The target is a MerR-family transcriptional regulator from Thermobaculum terrenum.

Target sequence: MDQDKRLTYYRIETASQVVGMPPATIRYYARVGLVRTRREGREELLDEQEIARLRRIRRLREDLGINTAGVEVVMRLLDELESLRARLAETR

Starting nanobody, numbered sequentially along the chain: EVQLVESGGGLVQAGGSLRLFCAASGFGEDYELTAWLRQAPGKRREWVALILRGGKAVYADSVKDRFTISRDNAKNTVSLQMNSLKPEDTAIYFCARLYKSRGVLWGQGTQVTVSS

Backbone model:
């Protein structure tokens, strides 16, 4: 069995157990675009980057008690910040 | 090693104003946001406002237009200006900081009491 982390994909049910988040909640986040999924046949899959995003969402919800609407705003703003930082690093 | 220390709490009459401060005693390069939360007696802790490292702020509906969160980079502090205070704003106010790798760091809290 290959230990390469770049090849690891998670079914939604497995992601639910790994992150500690109900599968329906993960599906909701996929519908609203907070995480991305890849469809392979009948399966909906998340890569490790998306697992990390779910963990961040969980921390905002569980540790800080931010409601779902607030999490959506925070996640979009964090994505904008990361994009800006990437452009600045590229330009030096 | 990193600690958050809140200050500025106290007693104020309804309709009044108060400013809270959160000072960080170390710099984590991987933090994402600083938040204010509050907990009233017998209630669950709830978030109030947060400010992203980039400076954008987000507010809970209950405090929108009355509270302003801001950052002072020179002093490594985050403040919460609270205007038009109501008795239901009475709570212990906590500062918290979210980091990418280590999760959430909490301060010990500062009491705010709003009298009628």
């Amino acid at each position: 069995m290959d230990q390469d982390k770049r090849l690891t994909y998670y079914r939604i049910e497995t992601a639910s157990q790994v992150v500690g988040m109900p599968p329906a909640t993960i599906r909701y986040y996929a519908r609203v675009g907070l995480v991305r999924t890849r469809r392979e046949g009948r399966e909906e899959l998340l890569d490790e980057q998306e697992i990390a995003r779910l963990r961040r969402i969980r921390r905002l919800r569980e540790d800080l008690g931010i409601n779902t609407a607030g999490v959506e705003v925070v996640m979009r703003l964090l994505d904008e910040l990361e994009s800006l930082r990437a452009r600045l690093a590229e330009t030096r | 090693e990193v600690q958050l220390v809140e200050s500025g709490g106290g007693l104020v009459q309804a309709g009044g104003s108060l400013r809270l401060f959160c000072a960080a005693s170390g710099f984590g390069e991987d933090y994402e946001l600083t938040a204010w939360l509050r907990q009233a007696p017998g209630k669950r802790r709830e978030w109030v406002a947060l400010i992203l490292r980039g400076g954008k702020a987000v507010y809970a509906d209950s405090v929108k237009d009355r509270f302003t969160i801001s950052r002072d980079n020179a002093k490594n502090t985050v403040s919460l200006q609270m205007n038009s205070l109501k008795p239901e704003d009475t709570a212990i106010y906590f500062c918290a900081r979210l980091y990418k790798s280590r999760g959430v760091l909490w301060g010990q809290g500062t009491q705010v009491t709003v009298s009628s």

Every structure and binding effect described here is a computer prediction, not a measurement.

What happens with L52->D, at a CDR2 leucine that rests against the target's L77 and L78?

The variant ranks lower than the starting design, which remains the incumbent. No reliable pose emerges, but burying a charge against two leucines is probably costly.

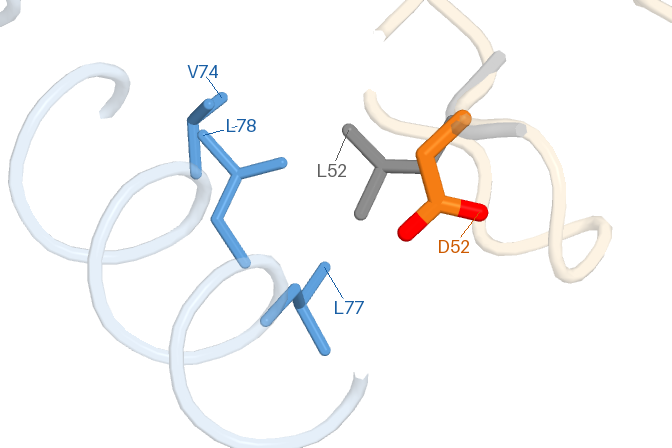
L52->D overlaid on the earlier pose near target V74, L77 and L78, with the old side chain gray, the new one orange and target residues blue. In every panel, a dashed line is a polar contact in that particular model; the text counts only contacts that most of the models share.

How does R53->W/V104->K fare, when CDR2's R53 lies near the like-charged target R85 and CDR3's V104 touches target D63 and L64?

The pair ranks about level with the incumbent and is dropped. W53 lies against target L81 and R85, K104 forms a salt bridge with target D63, and the binder's W106 loses target L64. Gains and losses may cancel.

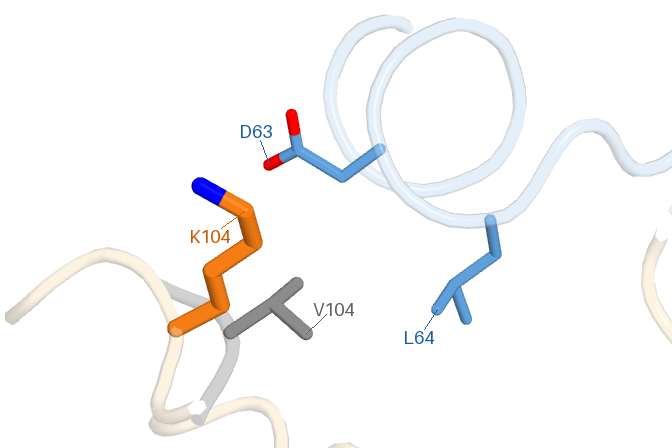
V104->K beside target D63 and L64.

What about L50->R/G54->Q in CDR2, where L50 contacts target V74 and G54 only grazes target L81?

This step is strongly disfavored by the calculation, and the binder cannot be placed with confidence. A charge facing valine is a plausible cause, though neither mutation is tested alone.

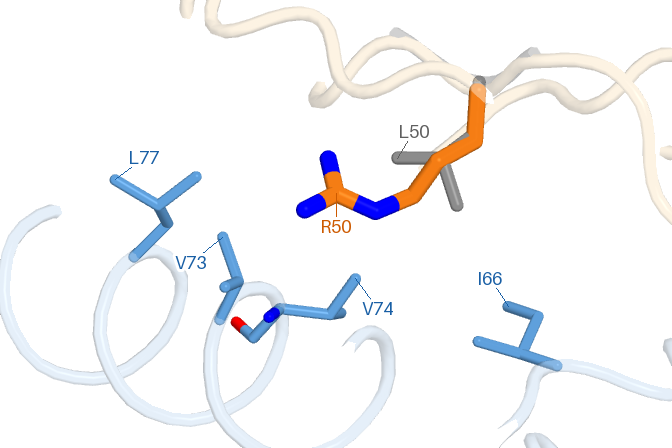
L50->R overlaid on the earlier pose, with target I66, V73, V74 and L77.

CDR3's L98 leans on target R59, so what does L98->V do?

The ranking hardly moves, and leucine stays. Valine touches target L64 instead, apparently trading one contact for another of similar worth.

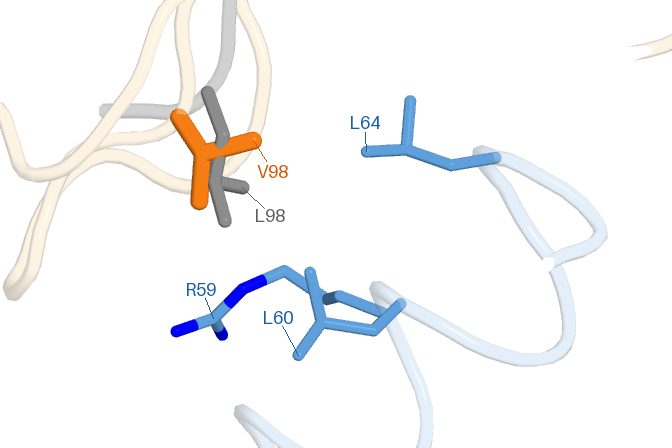
L98->V among target R59, L60 and L64.

And K100->V, at a CDR3 lysine with a salt bridge to target E82 and a backbone hydrogen bond to target R59?

It is computed to be roughly neutral and is not kept. Valine only brushes R59, while the binder's E32 gains packing against target R56. Either the lysine's bonds add little or that packing compensates.

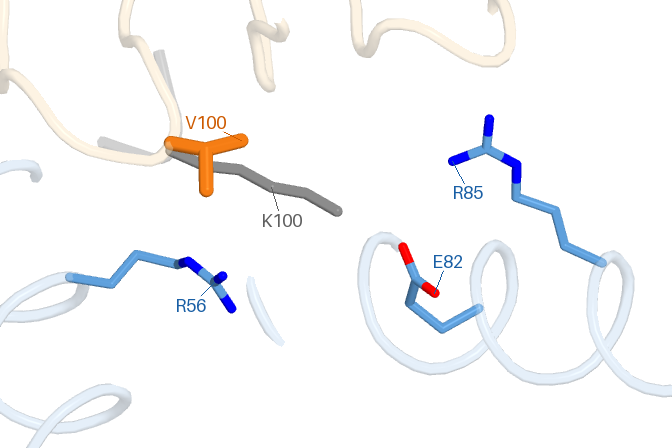
K100->V with target R56, E82 and R85.

What comes of E32->L, which replaces a CDR1 glutamate salt-bridged to target R56?

The mutation is predicted to stabilize the complex, and this design becomes the incumbent. Leucine nestles against target R56 and L78. The site seems to reward nonpolar contact, which an arginine's long stem can also offer, over charge pairing.

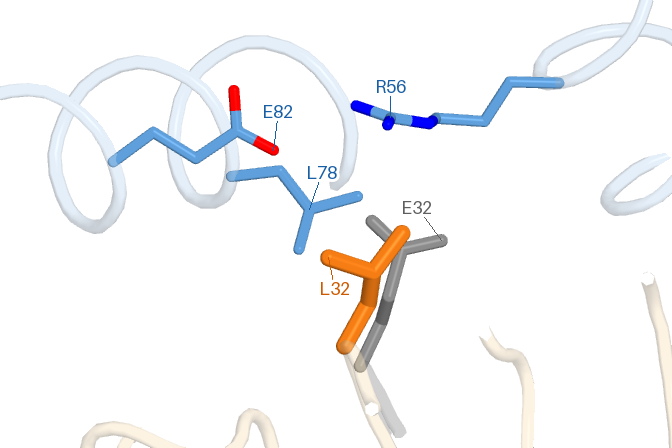
E32->L with target R56, L78 and E82.

How does L52->D do in this new background, with the binder's L52 still against target L77 and L78?

It ranks far lower, again without a trustworthy pose. Aspartate presumably sheds water on this nonpolar stretch of helix and finds no partner in return.

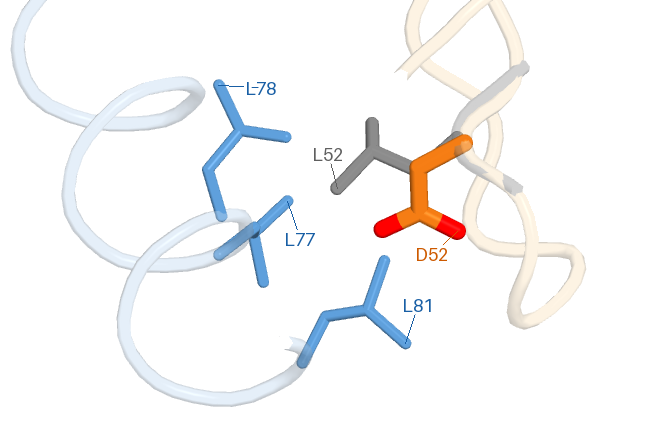
L52->D overlaid on the earlier pose, near target L77, L78 and L81.

What follows from R102->N, at a CDR3 arginine with no lasting target contact?

The calculation favors it, and it is carried forward. Asparagine fits against target R55 and R56, hydrogen-bonds to R56 and the backbone of target A52, and makes a backbone hydrogen bond to target R59. The binder's K100 also gains a backbone bond to target R56, while V104 leaves target D63. A short, neutral amide probably settles among these arginines where another positive charge cannot.

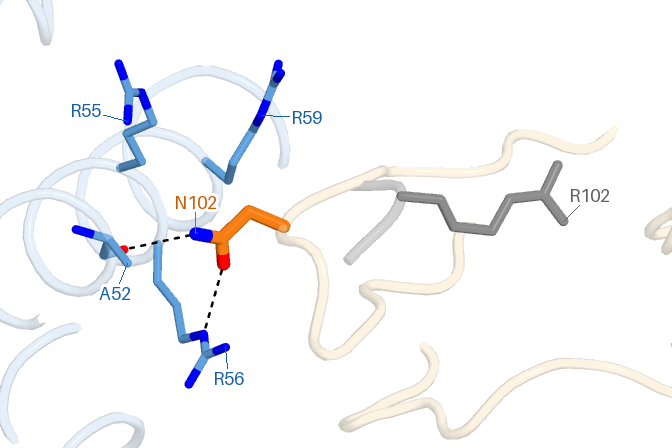
R102->N with target A52, R55, R56 and R59, the old binder overlaid on the new pose.

What if N102->F puts an aromatic ring where that asparagine meets target A52, R55, R56 and R59?

This is expected to hurt badly, so asparagine stays. Phenylalanine scarcely reaches R59, and the binder's K100 loses its bond to target R56, although V104 picks up target D63 and L64. Losing the hydrogen-bond network is the likely cause.

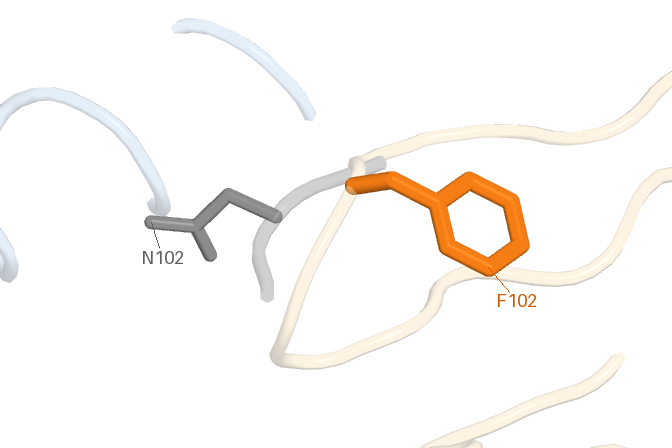
N102->F, with the old binder overlaid on the new pose.

Does K56->Q matter, given that this CDR2 lysine touches target L77 and forms a salt bridge with target E80?

The calculation shows no real preference, and lysine is retained. Glutamine keeps L77 and adds target L81, which the binder's L52 now reaches too. The salt bridge appears replaceable.

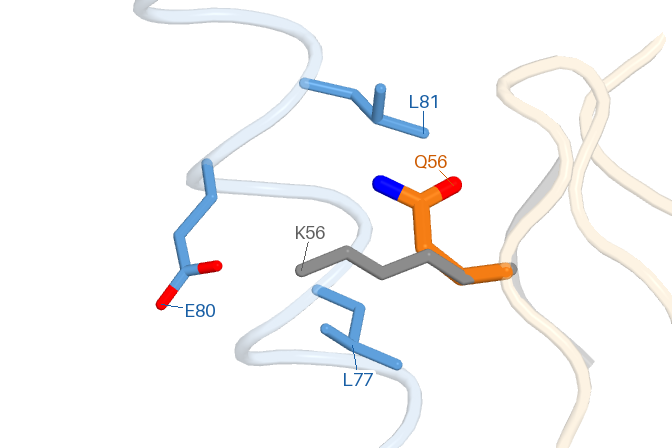
K56->Q beside target L77, E80 and L81.

What is the effect of V58->L/G103->D, when CDR2's V58 only skims target V74 and L77 and CDR3's G103 has no stable contact?

Together they rank higher, and both join the incumbent. L58 sits against target V73 and L77, while D103 still has no steady partner. Leucine's longer reach is an attractive explanation, but the step does not separate the two mutations.

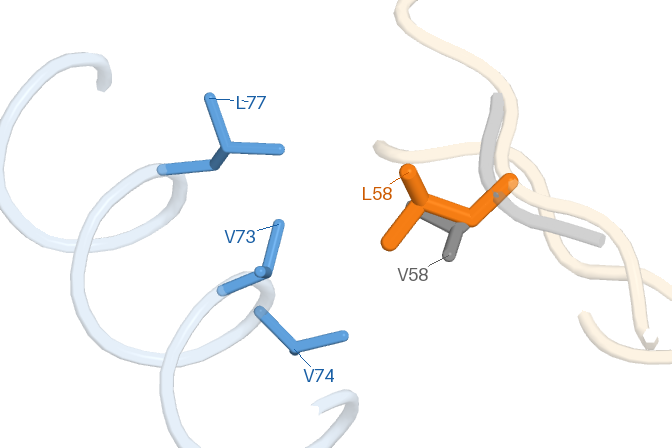
V58->L with target V73, V74 and L77.

How about A35->R/N102->L, changing a CDR1 alanine that lightly touches target L64 and the asparagine bonded to target A52, R56 and R59?

The combination is computed to be highly unfavorable, and it yields no dependable pose. Leucine cannot make the amide's hydrogen bonds, and arginine may crowd a nonpolar spot. Either or both could be responsible.

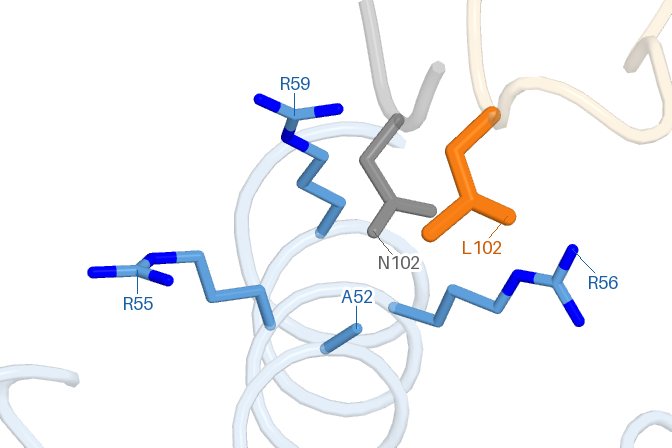
N102->L with target A52, R55, R56 and R59.

What does L52->F bring to the binder position lying on target L77 and L78?

It is predicted to destabilize the complex. The ring keeps both contacts and adds target V74 and L81, but the binder's L50, L58 and L98 lose target V74, V73 and R59, respectively. The extra bulk seems to displace other parts of the interface.

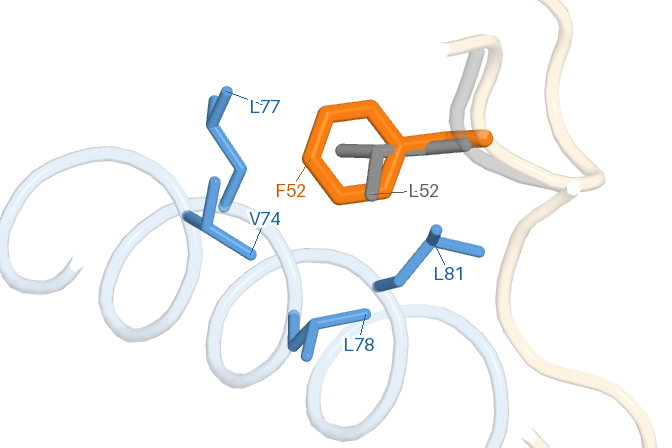
L52->F among target V74, L77, L78 and L81.

Where does L32->R/L58->P lead, with the binder's L32 touching target R56 and L78, and its L58 touching target V73 and L77?

The design falls far below the incumbent. R32 keeps the packing and forms a salt bridge with target E82, but brings positive charge close to target R56 and R85. P58 holds only L77, and the binder's K100 loses its bond to target R56. Repulsion and proline's backbone constraints may both contribute.

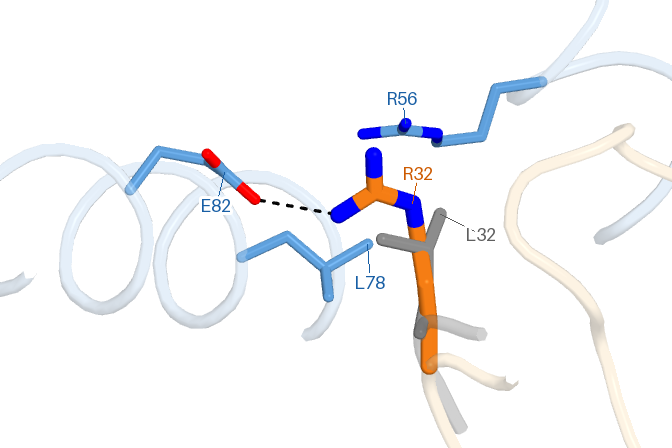
L32->R with target R56, L78 and E82.

What happens when L98->I reshapes the binder leucine now lying against target R59 and L60?

The calculation disfavors the swap. Isoleucine contacts target L64 instead, and the binder's W106 loses its hold on that residue. Valine made a similar shift at no clear cost in the starting design, so the penalty may reflect the lost W106 contact or the changed background more than branching itself.

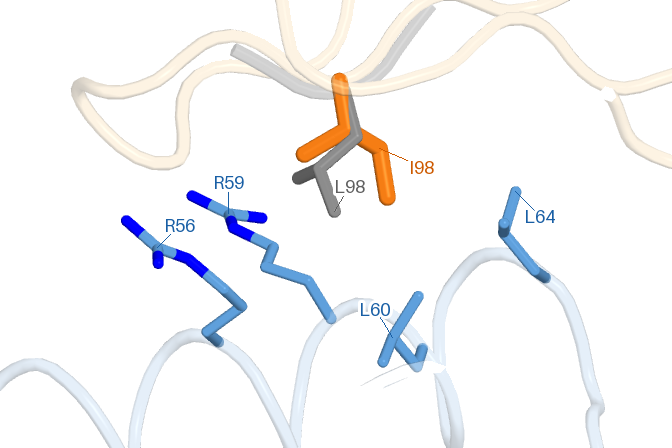
L98->I among target R56, R59, L60 and L64.

The binder's R53 still sits near the positive target R85, so what does R53->T change?

The ranking is essentially unchanged, and arginine stays. Threonine hydrogen-bonds to R85, but the binder's K100 now approaches that same arginine, perhaps replacing one repulsion with another.

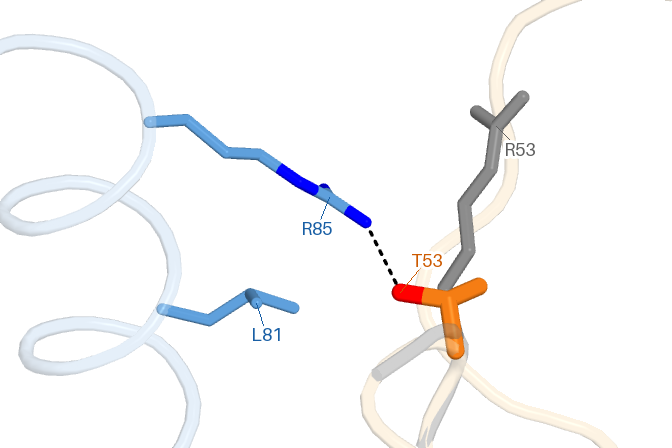
R53->T beside target L81 and R85.

How is L50->F received, at the CDR2 leucine that contacts target V74?

It is expected to hurt and is set aside. Phenylalanine keeps V74 and also reaches target I66, so the contacts alone do not explain the decline.

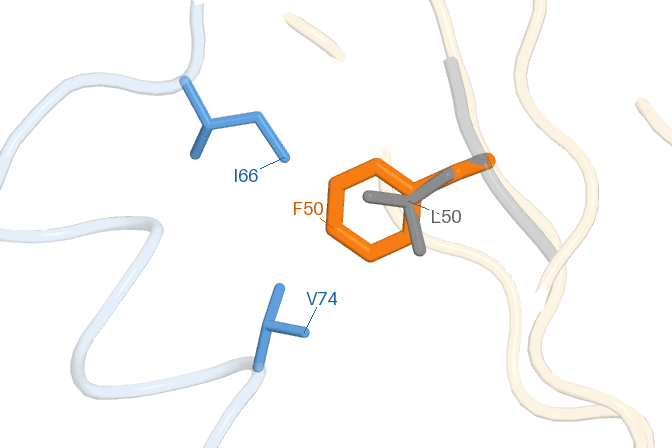
L50->F with target I66 and V74.

And L32->T, at the CDR1 leucine that spans target R56 and L78?

A large destabilization is predicted, and leucine remains. Threonine touches L78 but no longer R56. It is probably too short and polar to bridge the two.

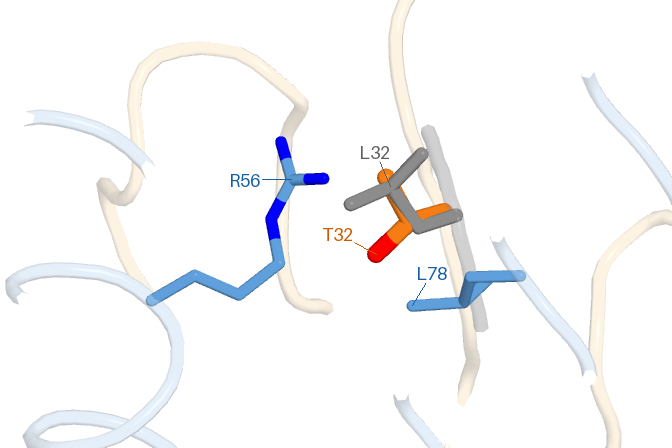
L32->T with target R56 and L78.

Which design comes out on top?

It carries E32->L/V58->L/R102->N/G103->D, ranks far higher than the start and has a confidently predicted interface.

Final sequence: EVQLVESGGGLVQAGGSLRLFCAASGFGEDYLLTAWLRQAPGKRREWVALILRGGKALYADSVKDRFTISRDNAKNTVSLQMNSLKPEDTAIYFCARLYKSNDVLWGQGTQVTVSS

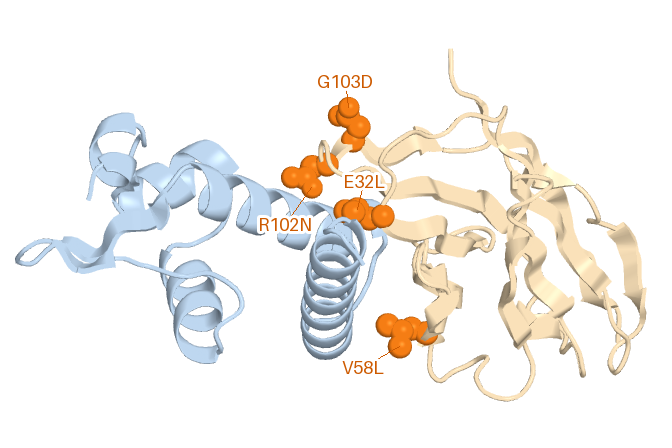
The final complex, with the target pale blue, the binder pale orange and side chains that differ from the start as orange spheres.

So what does this target want from a binder?

The predictions favor leucine-sized nonpolar side chains at binder positions 32, 50, 52 and probably 58, facing the target's helical surface of V73, V74, L77 and L78. They also favor a small, neutral hydrogen-bonding residue, asparagine, at binder position 102, beside target A52, R55, R56 and R59. The binder's L98 covers target R59 and L60, while its framework residues L37, W47 and W106, which are never varied, meet the target's D63, L64 and I66 patch.

The calculations argue against aspartate at binder position 52, phenylalanine at 50, 52 or 102, threonine at 32 and isoleucine at 98. Arginine at 32, 35 or 50 and proline at 58 are suspect, though each appears only in a pair. Positions 53, 56, 100 and 104 tolerate the replacements tried. Overall, predicted binding benefits more from well-fitted packing and the hydrogen bonds around position 102 than from added bulk or salt bridges.